Scientist: Which surface of the hydrogenase maturation factor HypB does this 70-residue minibinder cover?

The target is: MLGENDRRASRNRARFETDGVLALNLLSSPGSGKTTLLCETVKALQSELPVAVIEGDQQTSNDADRIRATGAPAIQVNTGKGCHLDAAMIEDAANGLSAEEGSVLFIENVGNLVCPAAFDLGEAAKVVILSVTEGEDKPIKYPDMFAVADLMILNKIDLAPYVQFDIARCMGMARRVNPSLQILQLSATTGEGLEAWLDWVRERRAGLLATRAA

The starting binder is: SPNFSPKEEAYIALFRIKQAAKKYAAENGLRNDPVLEDLFRQVQEKMAEGDPTGVGRILDEIIGYLKAKQ

Computed backbone of the complex, before any changes:
Amino acid sequence: MLGENDRRASRNRARFETDGVLALNLLSSPGSGKTTLLCETVKALQSELPVAVIEGDQQTSNDADRIRATGAPAIQVNTGKGCHLDAAMIEDAANGLSAEEGSVLFIENVGNLVCPAAFDLGEAAKVVILSVTEGEDKPIKYPDMFAVADLMILNKIDLAPYVQFDIARCMGMARRVNPSLQILQLSATTGEGLEAWLDWVRERRAGLLATRAA
Amino acid sequence: SPNFSPKEEAYIALFRIKQAAKKYAAENGLRNDPVLEDLFRQVQEKMAEGDPTGVGRILDEIIGYLKAKQ
């Protein structure tokens, strides 16, 4: 039930704040490039700040191996046939990781734009990832996800010249659903626009740590 | 600014009605009501299907249910 999940999510949130851990929930449909983006993000950040990963059990072994190859601590969570992670799964995985103070904890959720929108994990922010290879109207077809997200990443912009995707319409739909939504455009594979995303992560982490020091 | 079709504008309007109904339910202690949870899930399914008429019918059912709970 969502009531029990919300209680556990509140405990997770308090723990992450106490521990100085920025938990970011990464959400998408399959094919968004979420795992590639996560790998490139970990590689870029791990030399300057501690990084840890919780992986939902929808990834191939190759994807899990790619994350492990970065050297970042990682735990895989088996959701079975479930279409989302829940707060209890995050609580258990976080206990196993024991992420150090100042860590960014990336939670790679199951690749689904419906189920995960309803489940608070105790994360500091939700990041929804969509690629130009998907339907540009997904923000109005899956509005609950975009309504609860703090950041939308539009990935694979290097492919924009080769596909039928109207970026301005997609962003416009997303902002009609959520007027406060921040949107970043990038390509995880080429690195275009990646620096703005890394700065977003760094700024959220700095804000969390500053709030703790007060 | 992008121009949206009448169908796209209907979708945005229906989503706002859904959000208002969700807010009303939360303010009246019904946030975790299992009947409403299932009905809101059905709304999302119809939105993903591209069926604004189906969305409207389920929203009418939600509004009727909320009225019955007063």

Colleague: Mostly a helical patch, where the target's nonpolar Ile140, Pro143, Met173 and Val177 lie beside charged Asp144, Arg169 and Arg176. All structures and outcomes here are computed predictions, not measurements.

Scientist: Binder Glu37, in helix 2, grazes target Met1. Would the replacement p.Glu37Gln be expected to raise or lower binding?

Colleague: Neither; predicted binding is about unchanged, so the start remains the current lead. Glutamine just brushes target Leu2, suggesting a peripheral position.

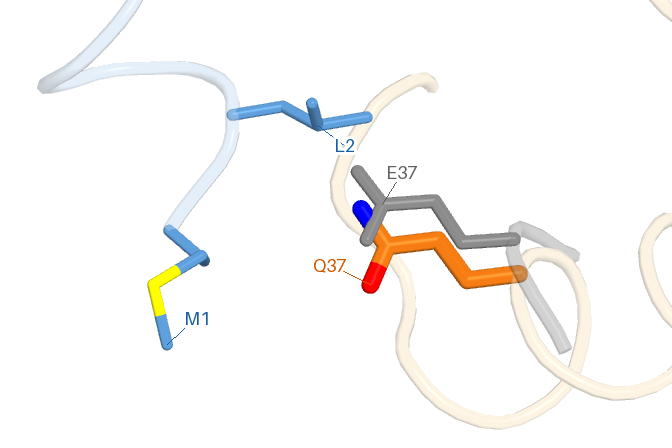
The p.Glu37Gln site near target Met1 and Leu2, with the old side chain gray, the new one orange and target residues blue. Here and below, any dashes link polar atoms that lie close in one sampled model; a bond that most other predictions lack is treated as absent in the text.

Scientist: Binder Glu8 touches target Ile140 and Met173 and pairs with Arg169. Binder Arg16 and Gln44 hydrogen-bond to the target backbone, and binder Met47 meets target Pro143. Would p.Glu8Tyr + p.Arg16Gln + p.Gln44Tyr + p.Met47Val tighten or loosen the grip?

Colleague: Loosen it greatly, by prediction. No reliable bound arrangement emerges, and no single replacement can be blamed.

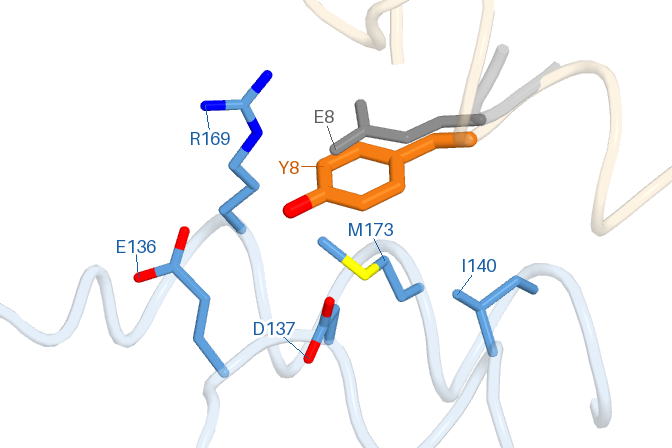
The p.Glu8Tyr site with target Ile140, Arg169 and Met173.

Scientist: Binder Ala48, in helix 2, rests against target Tyr142. If built, would p.Ala48Tyr beat the current lead?

Colleague: Probably not; it is predicted to fall short. Tyrosine still meets Tyr142, while binder Gln44 loses its hydrogen bond to target Lys141. The bulk may disturb the local fit.

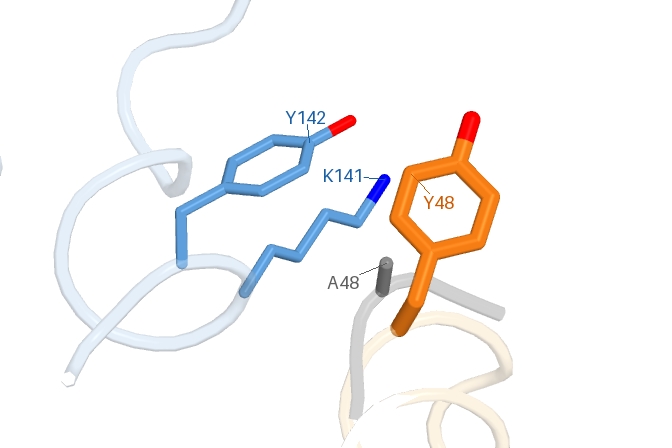
The p.Ala48Tyr site with target Lys141 and Tyr142.

Scientist: Binder Phe4 lies on target Gly172, Met173 and Arg176, and binder Arg31 pairs with target Asp6. Changing these loop residues and both hydrogen-bonding residues gives p.Phe4Val + p.Arg16Asp + p.Arg31Ala + p.Gln44Tyr. How does recognition respond?

Colleague: Predicted recognition suffers badly, with no trustworthy placement of the binder. Losing an aromatic ring and several polar links together may be too much, but their effects cannot be separated.

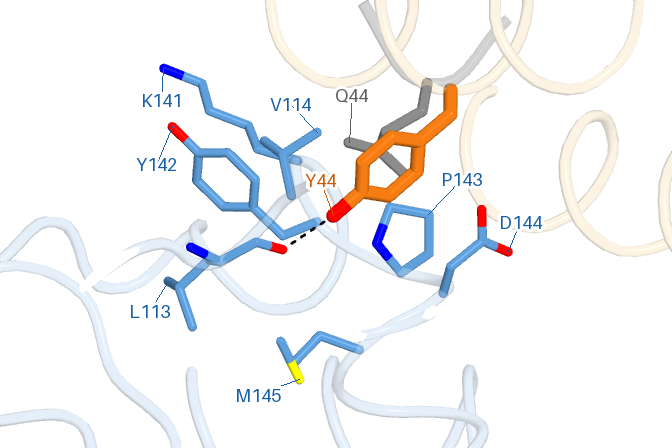
The p.Gln44Tyr site with target Val114, Lys141 and Asp144.

Scientist: The backbone of binder loop residue Asn3 hydrogen-bonds to target Arg169. What's the likely effect of p.Asn3Glu?

Colleague: No real change is predicted, so it is not kept. The bond persists, presumably because it does not depend on the side chain.

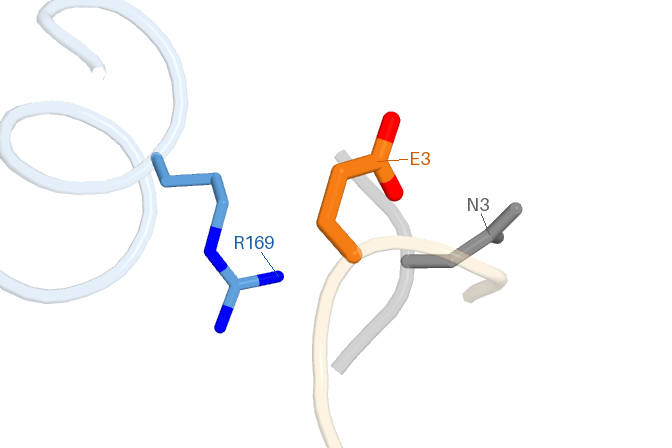
The p.Asn3Glu site with target Arg169.

Scientist: Binder Gln44, in helix 2, touches target Val114 and bonds to the Lys141 backbone. Should p.Gln44Phe raise or lower binding?

Colleague: Lower it, the prediction says. Phenylalanine contacts target Val114 and Asp144 without the hydrogen bond. A large nonpolar ring probably fits poorly beside that carboxylate.

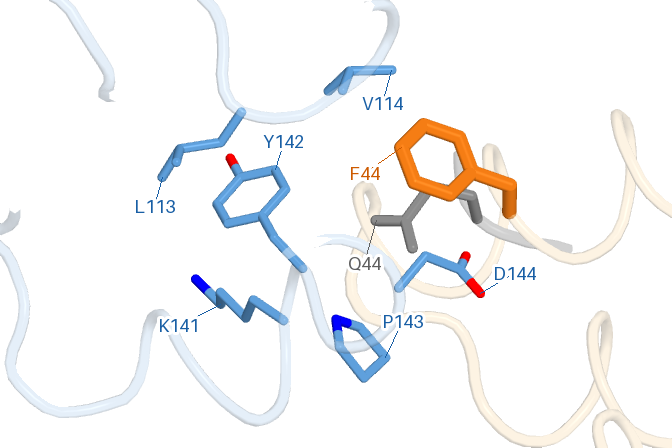
The p.Gln44Phe site with target Val114, Lys141 and Asp144.

Scientist: Binder Ile12, in helix 1, sits against target Ile140 and Arg176. Would p.Ile12Trp tighten or loosen the grip?

Colleague: Loosen it, as modelled. Tryptophan adds target Val177, but binder Glu8 loses target Ile140 and binder Phe15 loses target Ala147. The double ring may push its neighbours out of position.

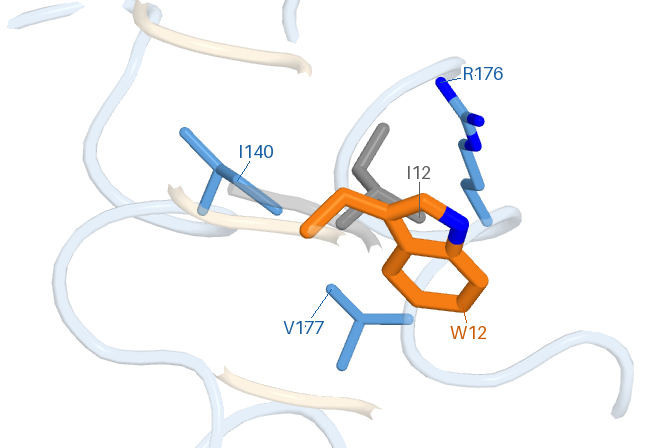
The p.Ile12Trp site with target Ile140, Arg176 and Val177.

Scientist: Binder Glu8, in helix 1, forms that salt bridge with target Arg169 beside Ile140 and Met173. Would a p.Glu8Met variant beat the current lead?

Colleague: Probably not; they are predicted to be even, and glutamate stays. Methionine touches all three residues, so nonpolar packing may offset the lost charge pair.

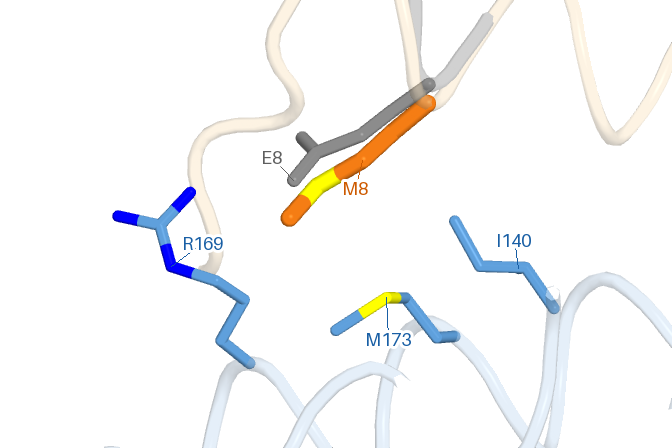
The p.Glu8Met site with target Ile140, Arg169 and Met173.

Scientist: Return to binder Gln44, against target Val114 and bonded to Lys141. Can you help me understand how p.Gln44Ala affects recognition?

Colleague: Predicted recognition improves, and this becomes the current lead. Alanine only skims target Val114, Lys141 and Asp144. The hydrogen bond goes, as does binder Arg31's salt bridge to target Asp6, so contacts alone don't explain the gain. Perhaps a small side chain relieves crowding.

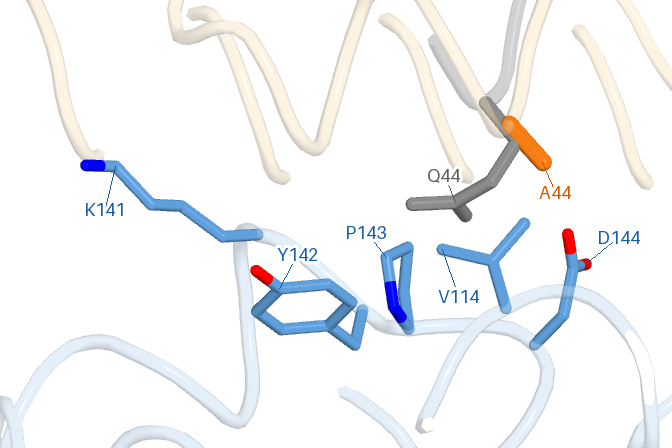
The p.Gln44Ala site with target Val114, Lys141 and Asp144.

Scientist: With Ala44 carried forward, binder Ile12 still meets target Ile140 and Arg176. What's the likely effect of p.Ile12Phe?

Colleague: Likely no real change in computed binding, so isoleucine stays. The ring adds target Met173 and Val177, and binder Arg31's salt bridge returns. Phenylalanine seems to fit where tryptophan is too large, though more contacts bring no clear benefit.

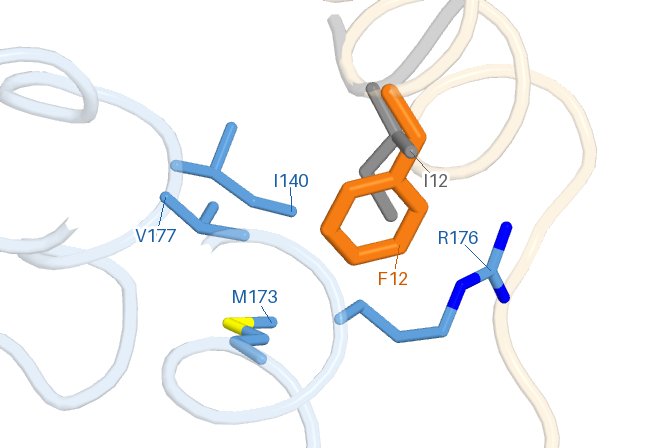
The p.Ile12Phe site with target Ile140, Met173, Arg176 and Val177.

Scientist: Binder Glu8 and Ile12 both touch target Ile140, binder Lys18 pairs with target Asp144, and binder Asn32 grazes the target's N-terminal end. Would p.Glu8Tyr + p.Ile12Arg + p.Lys18Arg + p.Asn32Gln raise or lower binding?

Colleague: Lower it sharply, by prediction, leaving no dependable complex. Arginine at binder position 12 would put charge on a nonpolar patch beside target Arg176, a plausible cause that this trial doesn't isolate.

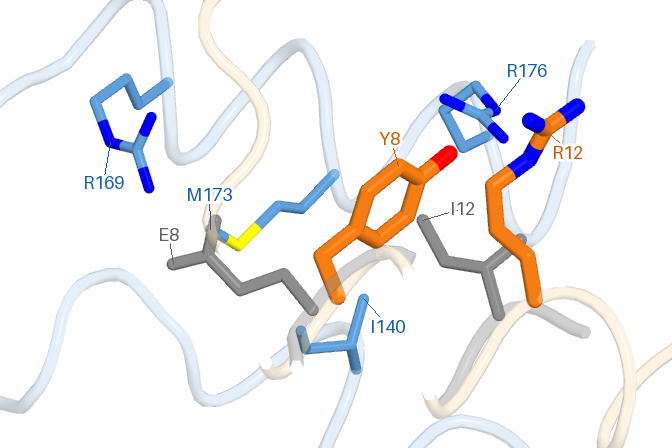
The p.Glu8Tyr + p.Ile12Arg sites, laid onto the earlier design's pose, with target Ile140, Arg169, Met173 and Arg176.

Scientist: Binder Gly50, in a loop, scarcely reaches target Lys141. Would p.Gly50Leu tighten or loosen the grip?

Colleague: It is expected to loosen it. Yet leucine rests on Lys141, and binder Arg16 and Arg31 regain polar links, so the contacts don't account for the loss. The loop may need glycine's flexibility.

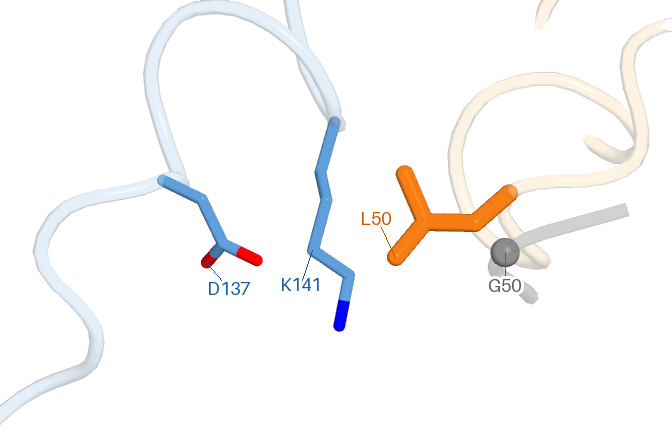
The p.Gly50Leu site with target Asp137 and Lys141.

Scientist: Binder Glu37 lightly brushes target Met1 and Leu2. If built, would p.Glu37Asp outdo the current lead?

Colleague: Probably not; the prediction puts them level, so it is set aside. Aspartate only grazes Leu2, again suggesting this position contributes little.

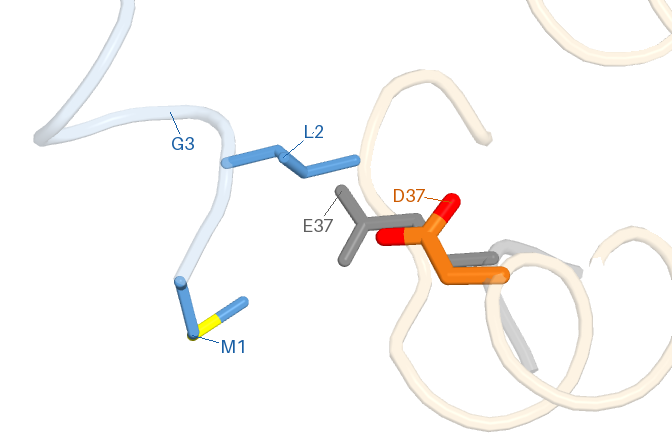
The p.Glu37Asp site with target Met1, Leu2 and Gly3.

Scientist: Binder Phe4 covers target Gly172, Met173 and Arg176. Binder Tyr11, Arg16 and Ala44 lie by target Ile140, Arg176 and Val114, respectively. What does p.Phe4Leu + p.Tyr11His + p.Arg16Lys + p.Ala44Leu do to recognition?

Colleague: Modelled recognition suffers greatly. On the binder, Leu4 loses target Gly172, His11 bonds to the target Ile140 backbone, Lys16 hardly reaches target Arg176, and Leu44 presses on target Val114 and Asp144. Renewed bulk at position 44 and reduced coverage at position 4 could both contribute.

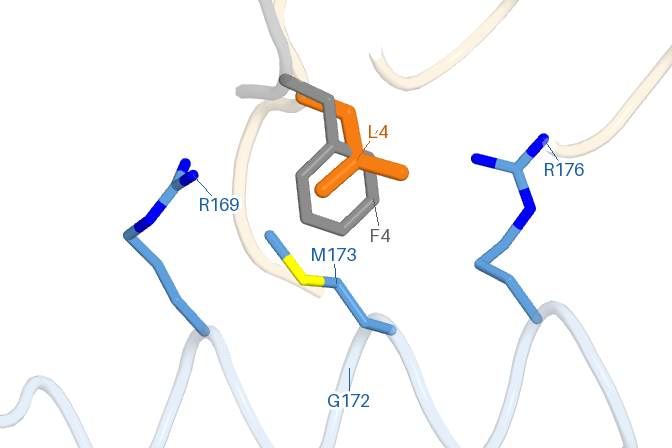
The p.Phe4Leu site with target Gly172, Met173 and Arg176.

Scientist: Binder Asn3 bonds to target Arg169, binder Tyr11 and Ile12 meet target Ile140, and binder Met47 meets target Pro143. What's the likely effect of p.Asn3Trp + p.Tyr11Ile + p.Ile12Phe + p.Met47Glu?

Colleague: A predicted gain in binding, making this the current lead. On the binder, Trp3 keeps the backbone bond, Ile11 stays on target Ile140, and Phe12 adds target Met173. Binder Glu47 holds target Pro143 but approaches like-charged Asp144, which gains a salt bridge from binder Lys22. That pairing and the altered packing may help, but no replacement earns individual credit; p.Ile12Phe alone is about neutral.

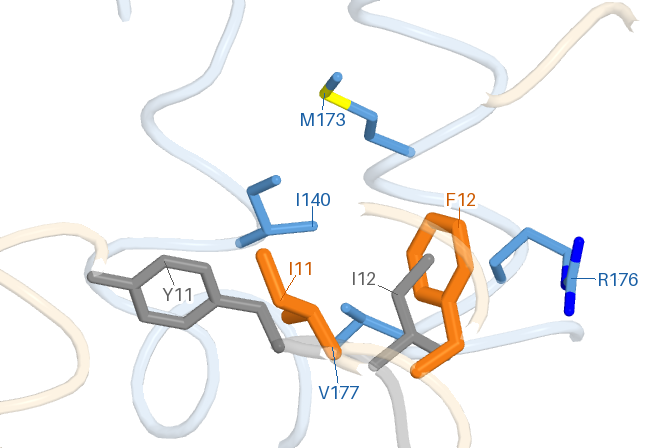
The p.Ile12Phe + p.Tyr11Ile sites with target Ile140, Met173, Arg176 and Val177.

Scientist: Which design ranks best overall?

Colleague: That one, carrying p.Asn3Trp + p.Tyr11Ile + p.Ile12Phe + p.Gln44Ala + p.Met47Glu. Its predicted binding is far better than the start's, and its interface is confidently modelled.

Its sequence is: SPWFSPKEEAIFALFRIKQAAKKYAAENGLRNDPVLEDLFRQVAEKEAEGDPTGVGRILDEIIGYLKAKQ

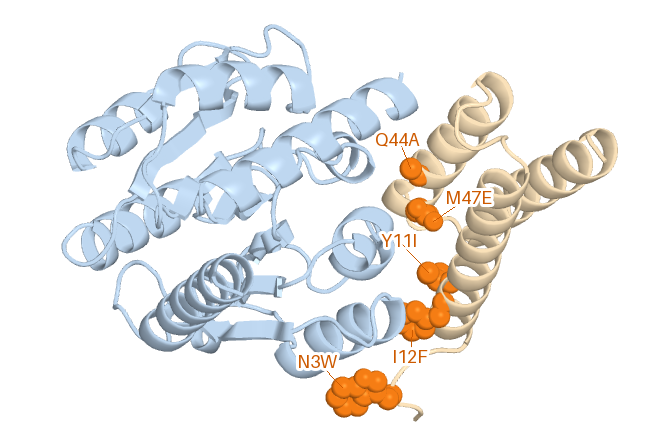
The final complex, with the target pale blue, the binder pale orange and side chains that differ from the start as orange spheres.

Scientist: So what does this target want from a binder?

Colleague: The predictions favor nonpolar side chains at binder positions 4, 11, 12 and 15, here three phenylalanines and Ile11, covering target Ile140, Pro143, Met173 and Val177. Complementary charges surround them: binder Glu8 and Glu9 pair with target Arg169 and Arg176, and binder Lys18 and Lys22 with target Asp144, although methionine serves about equally at position 8. Binder positions 3 and 37 look tolerant.

They also favor keeping binder Ala44, Ala48 and Gly50 small near target Lys141 and Tyr142. They argue against bulk at those positions, against tryptophan at position 12 and, less certainly, against positive charge there or a smaller residue at position 4.